# Sixteen edits to a minibinder for a KaiC-like domain protein

The target is a KaiC-like domain-containing protein from the Asgard group, and the binder is a 67-residue minibinder.

Target sequence: MHLNELVINTGGLYVPNWKAIFEDLKTSEQTFTVYLRYMQKDTLAKIINVRVFEVHDDYVKLENPSGFGILAYEDVLYLVIPKM

Starting binder sequence: SEEEIEEIHFEAVVRSLARLEEVLAEDRSDEPYVYFEIEFESKGYSVRVKGKAHKKENILRLRVYIN

Folding the sequences together gives this model.
Amino acid sequence: MHLNELVINTGGLYVPNWKAIFEDLKTSEQTFTVYLRYMQKDTLAKIINVRVFEVHDDYVKLENPSGFGILAYEDVLYLVIPKM
Amino acid sequence: SEEEIEEIHFEAVVRSLARLEEVLAEDRSDEPYVYFEIEFESKGYSVRVKGKAHKKENILRLRVYIN
């Protein structure tokens, strides 16, 4: 049995409060995968198994063992958060 | 497999967005959230999805159970 929590941008009038969501993920030290709203090599672009390093007003800095990257909130389509 | 689970997550997203549209169209309460559940089978798994969405914000949260 697998349990995952997904957090999805539904595409309405308001930009999701990604800052609050990423702040919670930082506090809980949660690993997750991000799916982005554009394609790369005919599949949805994604960033696998990252943790939050820094949360800013309009972007987040994410880390994994290999390094870190910057992600604008406007590029986030949905997150997959493993639950045990 | 991990590929099958990933495909199921995407399918859950698509089905849940469709269901959310229906739930919002039928909702007449002034409660801030709507809830729904979906069950389906995919890739040989039984899938249950529990959704929670804020009516005014653009966030849908799902718990996806795959058995």

Every structure and outcome below was computed by a structure prediction model; none has been tested at the bench.

## 1. Arg61Met

What Arg61Met was predicted to do to binding was weaken it, so the starting design remained the incumbent. Arg61, on the binder's third strand, had formed a salt bridge with target Glu5 and rested against Val7. Met61 made only light contact with Glu5, Leu6 and Val7. Methionine carries no charge, so losing the salt bridge probably mattered.

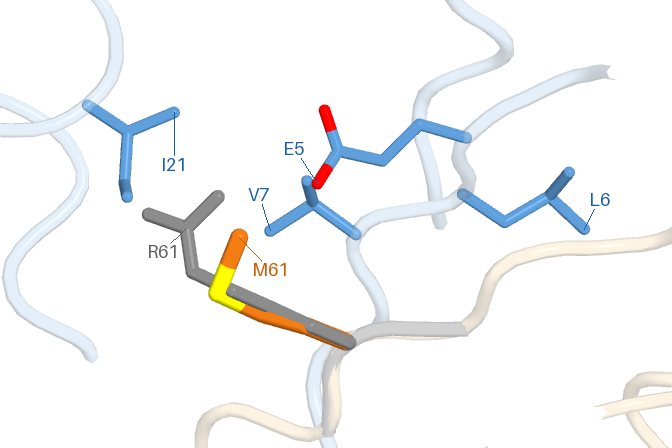
Arg61Met, with target residues Glu5, Leu6, Val7 and Ile21 in blue, the old side chain in gray and the new one in orange. The close-ups each come from a single predicted structure, whose polar contacts are dashed; the text goes by what most predictions agree on, which may be fewer bonds.

## 2. Lys56Asn

Relative to the incumbent, Lys56Asn made the binder a better predicted binder of the target, and the edit was carried forward. Lys56 sat in the loop before strand 3 and had no steady contact with the target. Asn56 settled against target Tyr14. A shorter, uncharged polar side chain may simply suit the space beside that tyrosine better.

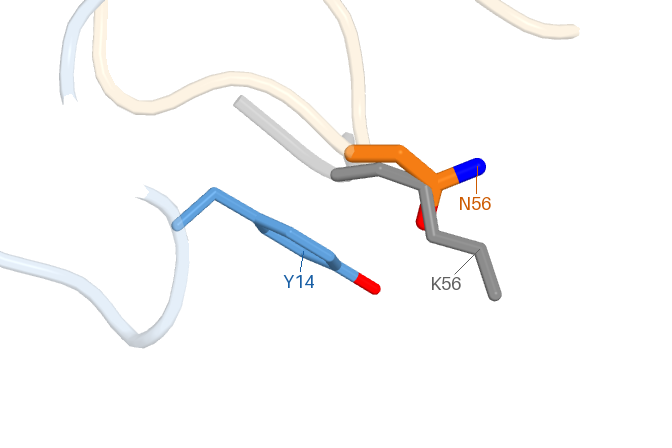
Lys56Asn beside target residue Tyr14.

## 3. Arg61Gln

Predicted annotation for Arg61Gln: strongly affinity-reducing. The incumbent kept Arg61. As with methionine, the salt bridge to target Glu5 disappeared, leaving slight contact with Glu5 and Leu6. Binder Asn58 also lost a side-chain hydrogen bond to the backbone of Gly12 and its contact with Pro16. Glutamine is polar but uncharged, which suggests that polarity alone could not replace arginine's positive charge here.

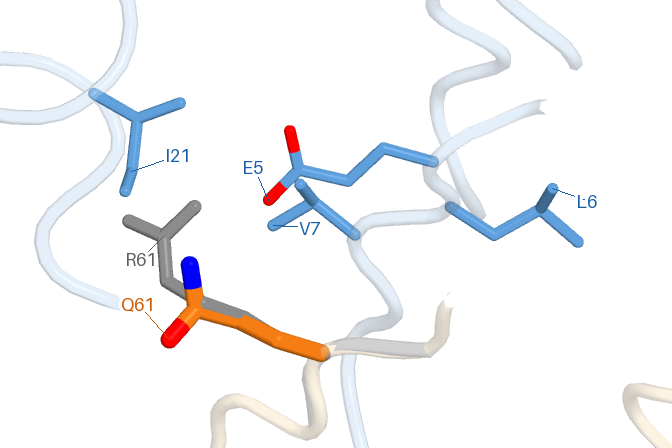
Arg61Gln, with target residues Glu5, Leu6, Val7 and Ile21.

## 4. His9Leu

What His9Leu was predicted to do to binding was strengthen it, and it joined Lys56Asn in the incumbent. His9, on the binder's first helix, had hydrogen-bonded to target Asn4 and touched Asn4 and Leu6. Leu9 gave up that hydrogen bond, kept contact with Asn4 and reached Val80. A nonpolar side chain probably suits Val80 well.

The neighborhood shifted too. The salt bridge to Glu5 passed from binder Arg61 to Arg63, and Val64 lost its contact with Leu6.

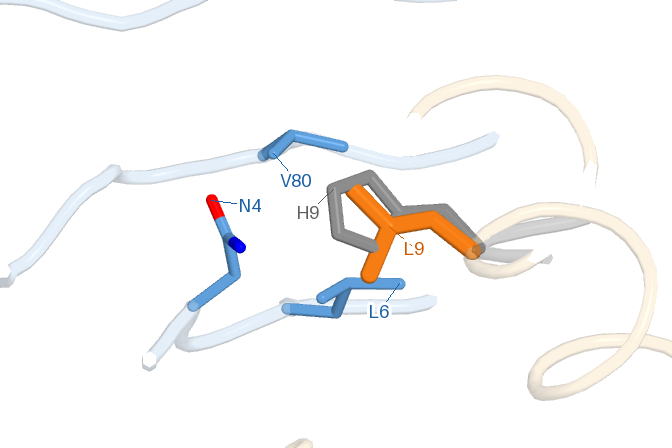
His9Leu, with target residues Asn4, Leu6 and Val80.

## 5. Asn58Gly

Relative to the incumbent, Asn58Gly made the binder a better predicted binder of the target, and this edit was kept as well. Asn58, in the loop leading into strand 3, had used its side chain to hydrogen-bond to the backbone of Gly12 and Tyr14, and had touched Gly12, Tyr14 and Pro16.

Gly58 lost all of that but kept its backbone hydrogen bonds with Thr10, while nearby Asn56 gained contact with Tyr14. The contact count alone would not have predicted this gain; perhaps the smaller residue relieved crowding in the loop.

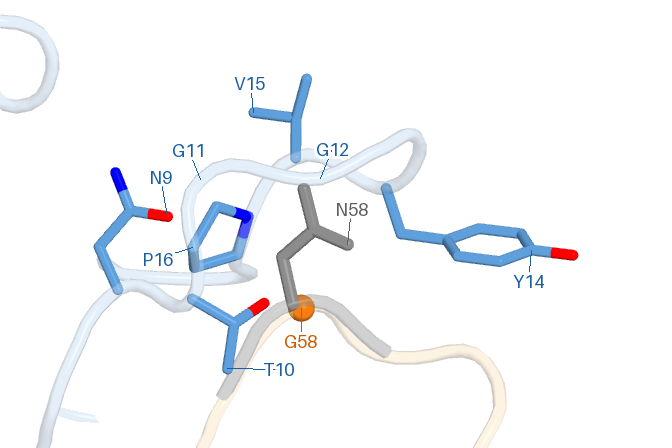
Asn58Gly, with target residues Asn9 to Gly12 and Tyr14 to Pro16.

## 6. Leu62Phe

Predicted annotation for Leu62Phe: strongly affinity-reducing. The edit was dropped. Leu62, on strand 3, had paired its backbone with target Leu6 while its side chain lay against Leu6 and Ile8. With phenylalanine there, the model could not place the residue against the target with confidence. Both side chains are hydrophobic, so the larger size of the aromatic ring is the likelier problem.

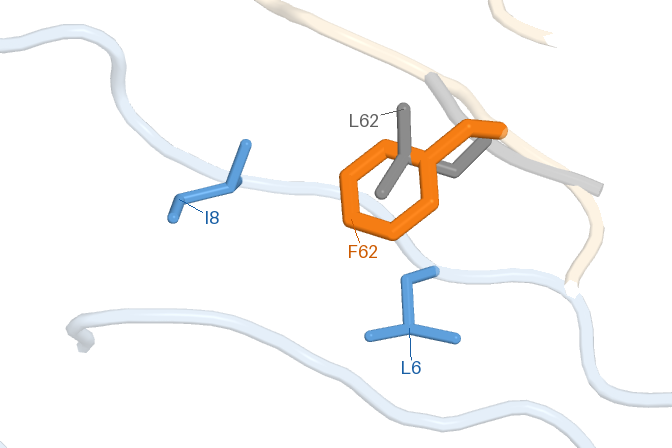
Leu62Phe, with target residues Leu6 and Ile8.

## 7. Val64Ile

What Val64Ile was predicted to do to binding was weaken it, so Val64 stayed. This strand 3 residue held a backbone hydrogen bond with target Asn4, and Ile64 preserved it. The new side chain also touched Leu6, and binder Arg63 gained contact with Glu5. The listed contacts therefore improved while the prediction worsened, and they do not explain the result.

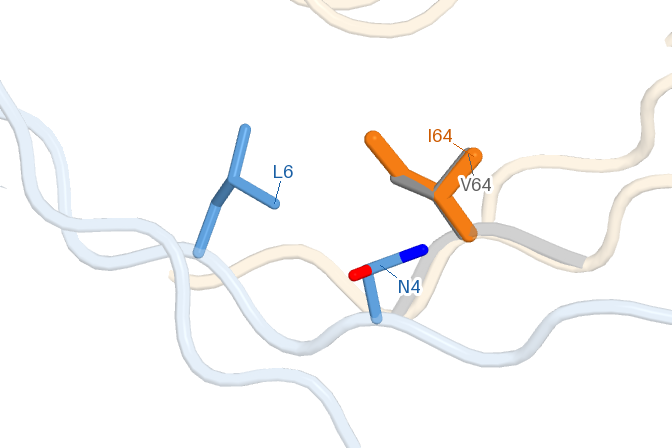
Val64Ile, with target residues Asn4 and Leu6.

## 8. Val64Ser

Relative to the incumbent, Val64Ser made the binder an equivalent predicted binder of the target, and valine was retained. Ser64 kept the backbone hydrogen bond with Asn4, while Leu9 on the helix picked up contact with target Leu6. The valine side chain had made no listed contact of its own, which may be why a small polar replacement changed so little.

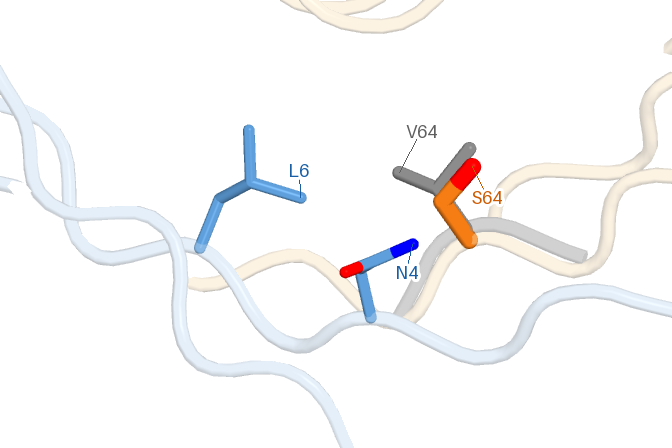
Val64Ser, with target residues Asn4 and Leu6.

## 9. Gly58Pro

Predicted annotation for Gly58Pro: strongly affinity-reducing. The incumbent kept Gly58. Pro58 retained the backbone hydrogen bonds with target Thr10 and added contacts with Gly11, Tyr14, Val15 and Pro16. Binder Glu6 also gained contact with Lys46.

Against those gains, Asn56 lost its hydrogen bond to Tyr14, and Leu17 lost contact with Ile8. Proline is bulkier than glycine, and that added bulk may have disturbed the neighboring loop contacts.

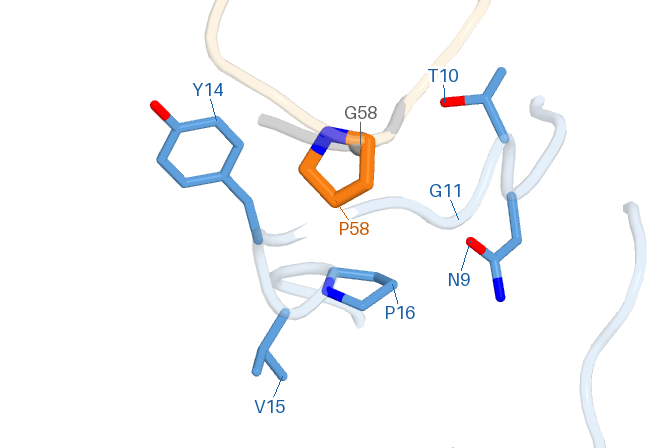
Gly58Pro, with target residues Asn9 to Gly11 and Tyr14 to Pro16.

## 10. Lys55Arg

What Lys55Arg was predicted to do to binding was leave it as is, so the incumbent was unchanged. Lys55 lay in the loop at the margin of the interface, only grazing target Tyr14, and Arg55 did the same. The edit preserved the positive charge, and neither side chain had much of a role to gain or lose.

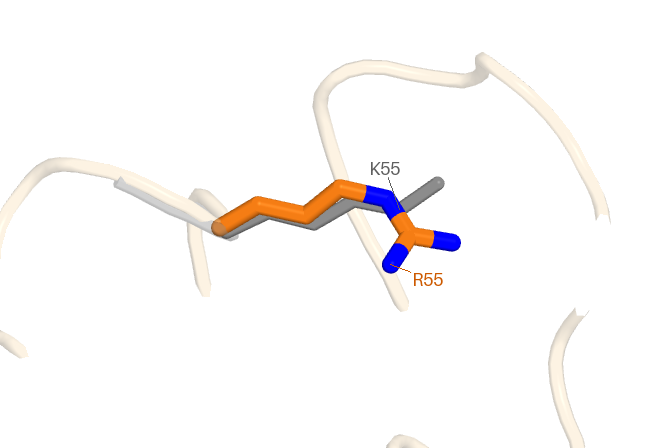
Lys55Arg, with no target residue close enough to be drawn.

## 11. Ile59Asp

Relative to the incumbent, Ile59Asp made the binder a far poorer predicted binder of the target, and it was dropped. Ile59, at the start of strand 3, had sat among target Val7, Pro16, Trp18 and Ile21. Asp59 kept only Pro16.

Elsewhere, Arg63 lost its salt bridge with Glu5 and its contact with Leu3, and Leu17 lost Ile8, although Arg61 gained contact with Val7. A charged side chain is a poor match for such a hydrophobic pocket, which probably accounts for much of the damage.

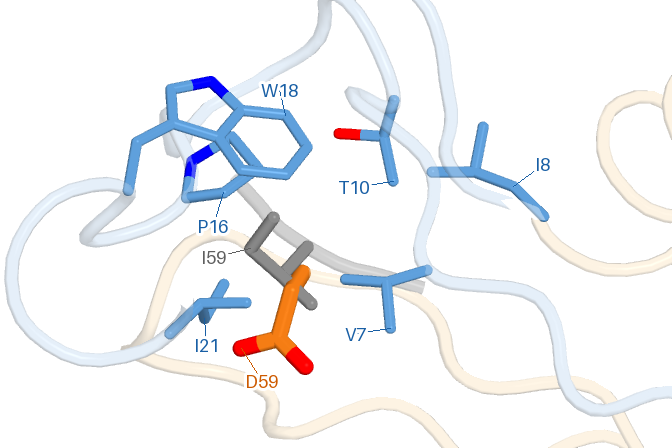
Ile59Asp, with target residues Val7, Ile8, Thr10, Pro16, Trp18 and Ile21.

## 12. Leu60Tyr

Predicted annotation for Leu60Tyr: strongly affinity-reducing. Leu60 stayed. This strand 3 residue had paired its backbone with target Ile8 and placed its side chain on the same residue. Tyr60 kept both interactions and added Thr10, but neighboring Ile59 lost Trp18 while touching Ile8 instead. The larger side chain may have been accommodated at the expense of Ile59's place in its pocket.

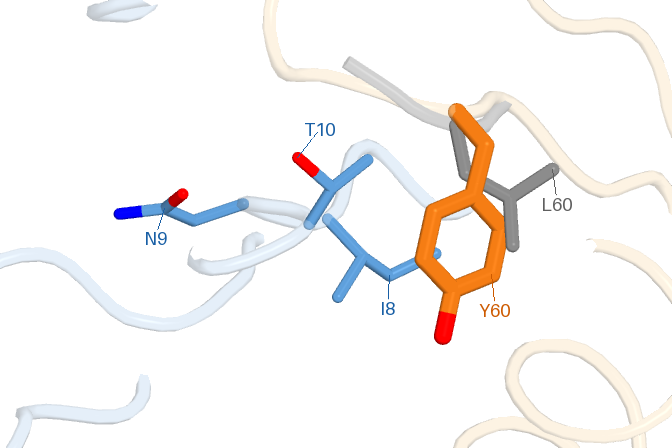
Leu60Tyr, with target residues Ile8, Asn9 and Thr10.

## 13. Glu57Val

What Glu57Val was predicted to do to binding was weaken it greatly, so Glu57 was kept. In the incumbent, this loop residue made only slight contact with target Tyr14, Val15 and Pro16. Val57 could not be placed confidently at the interface. The edit removed a negative charge, but such faint starting contacts do not explain so large a loss.

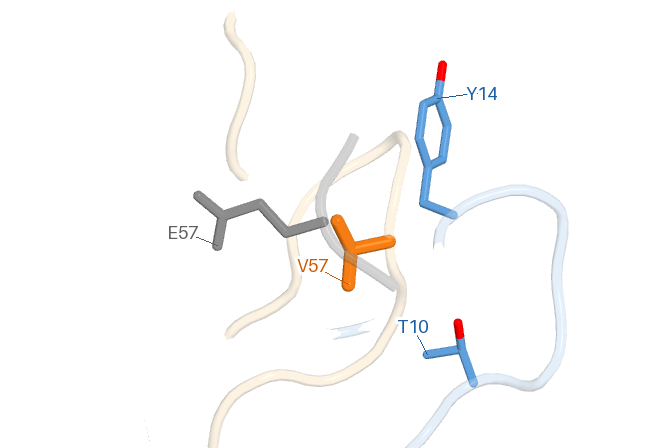
Glu57Val, laid onto the earlier design's pose, with target residues Thr10 and Tyr14.

## 14. Leu17Trp

Relative to the incumbent, Leu17Trp made the binder a poorer predicted binder of the target, and leucine stayed. Leu17, on helix 1, touched target Ile8 and Thr10, and Trp17 touched the same pair. Gly58 even gained a backbone hydrogen bond with Gly11. The contacts leave the loss unexplained, though tryptophan's much greater size may have been hard to accommodate.

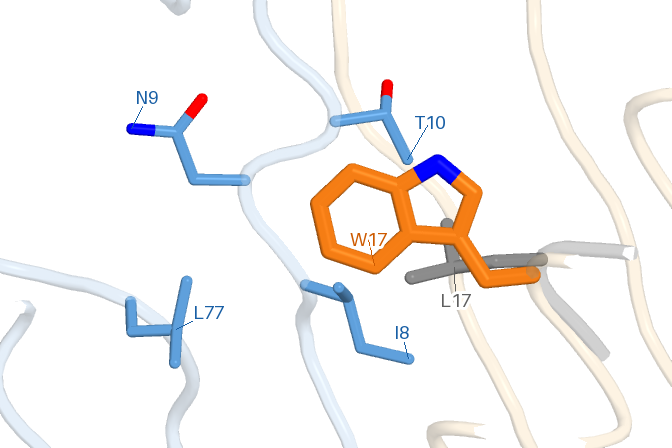
Leu17Trp, with target residues Ile8, Asn9, Thr10 and Leu77.

## 15. Leu60Phe

Predicted annotation for Leu60Phe: strongly affinity-reducing. The incumbent held. Like Tyr60, Phe60 kept its backbone pairing and contact with target Ile8 and added Thr10. Arg61 gained contact with Val7, while Leu17 lost Ile8. Phenylalanine lacks tyrosine's hydroxyl yet also fared badly, so the bulk of the aromatic ring is the likelier shared fault.

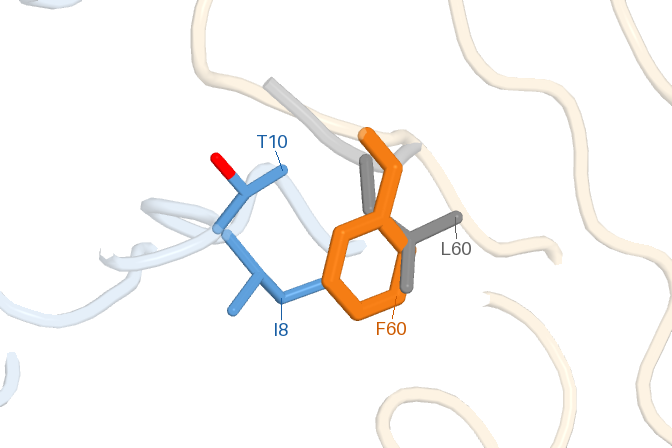
Leu60Phe, with target residues Ile8 and Thr10.

## 16. Tyr65Ile

What Tyr65Ile was predicted to do to binding was leave it as is, and Tyr65 was retained. Near the end of strand 3, Tyr65 had rested on target Leu3; Ile65 moved to Met1 instead. One hydrophobic contact replaced another, which may explain the even result.

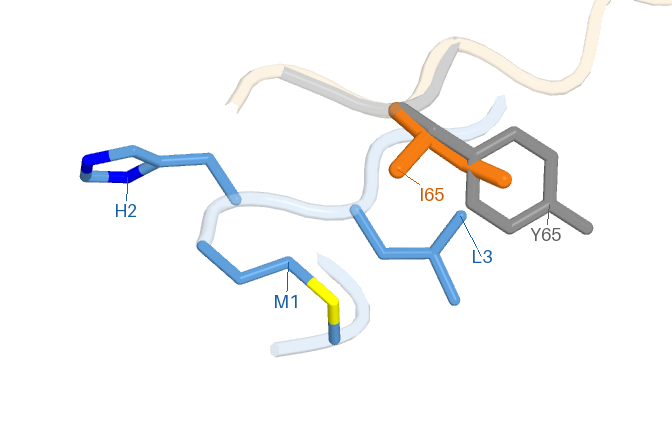
Tyr65Ile, with target residues Met1, His2 and Leu3.

## The final design

The best design carried Lys56Asn, His9Leu and Asn58Gly, and was predicted to bind far better than the start.

Final binder sequence: SEEEIEEILFEAVVRSLARLEEVLAEDRSDEPYVYFEIEFESKGYSVRVKGKAHKNEGILRLRVYIN

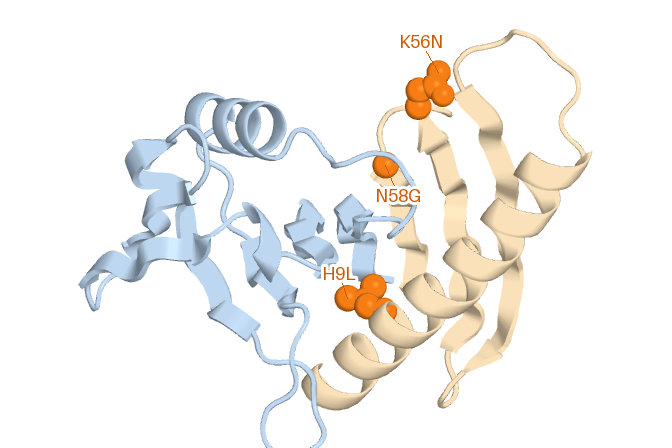
The whole complex, with the target in pale blue, the binder in pale orange and the changed side chains as orange spheres.

## What this target wants from a binder

The predictions favor a third strand that pairs with the target's backbone and offers compact hydrophobic side chains. Keep leucine at 60 and 62, where the larger aromatics tried fared badly, and a hydrophobic residue such as isoleucine at 59, where aspartate failed among Val7, Pro16, Trp18 and Ile21. Position 64 tolerated serine but not isoleucine, and position 65 accepted either tyrosine or isoleucine.

On the helix, leucine is favored at 9, near Val80, and at 17, where tryptophan did worse. Glu5 calls for a positively charged partner. Arg61 filled that role at first and Arg63 later, so whether Arg61 is still essential in the final design remains untested.

In the loop, the predictions favor asparagine at 56, beside Tyr14, and glycine at 58, where backbone hydrogen bonds with Thr10 suffice and proline is best avoided. Glu57 is also worth keeping, though the reason is unclear.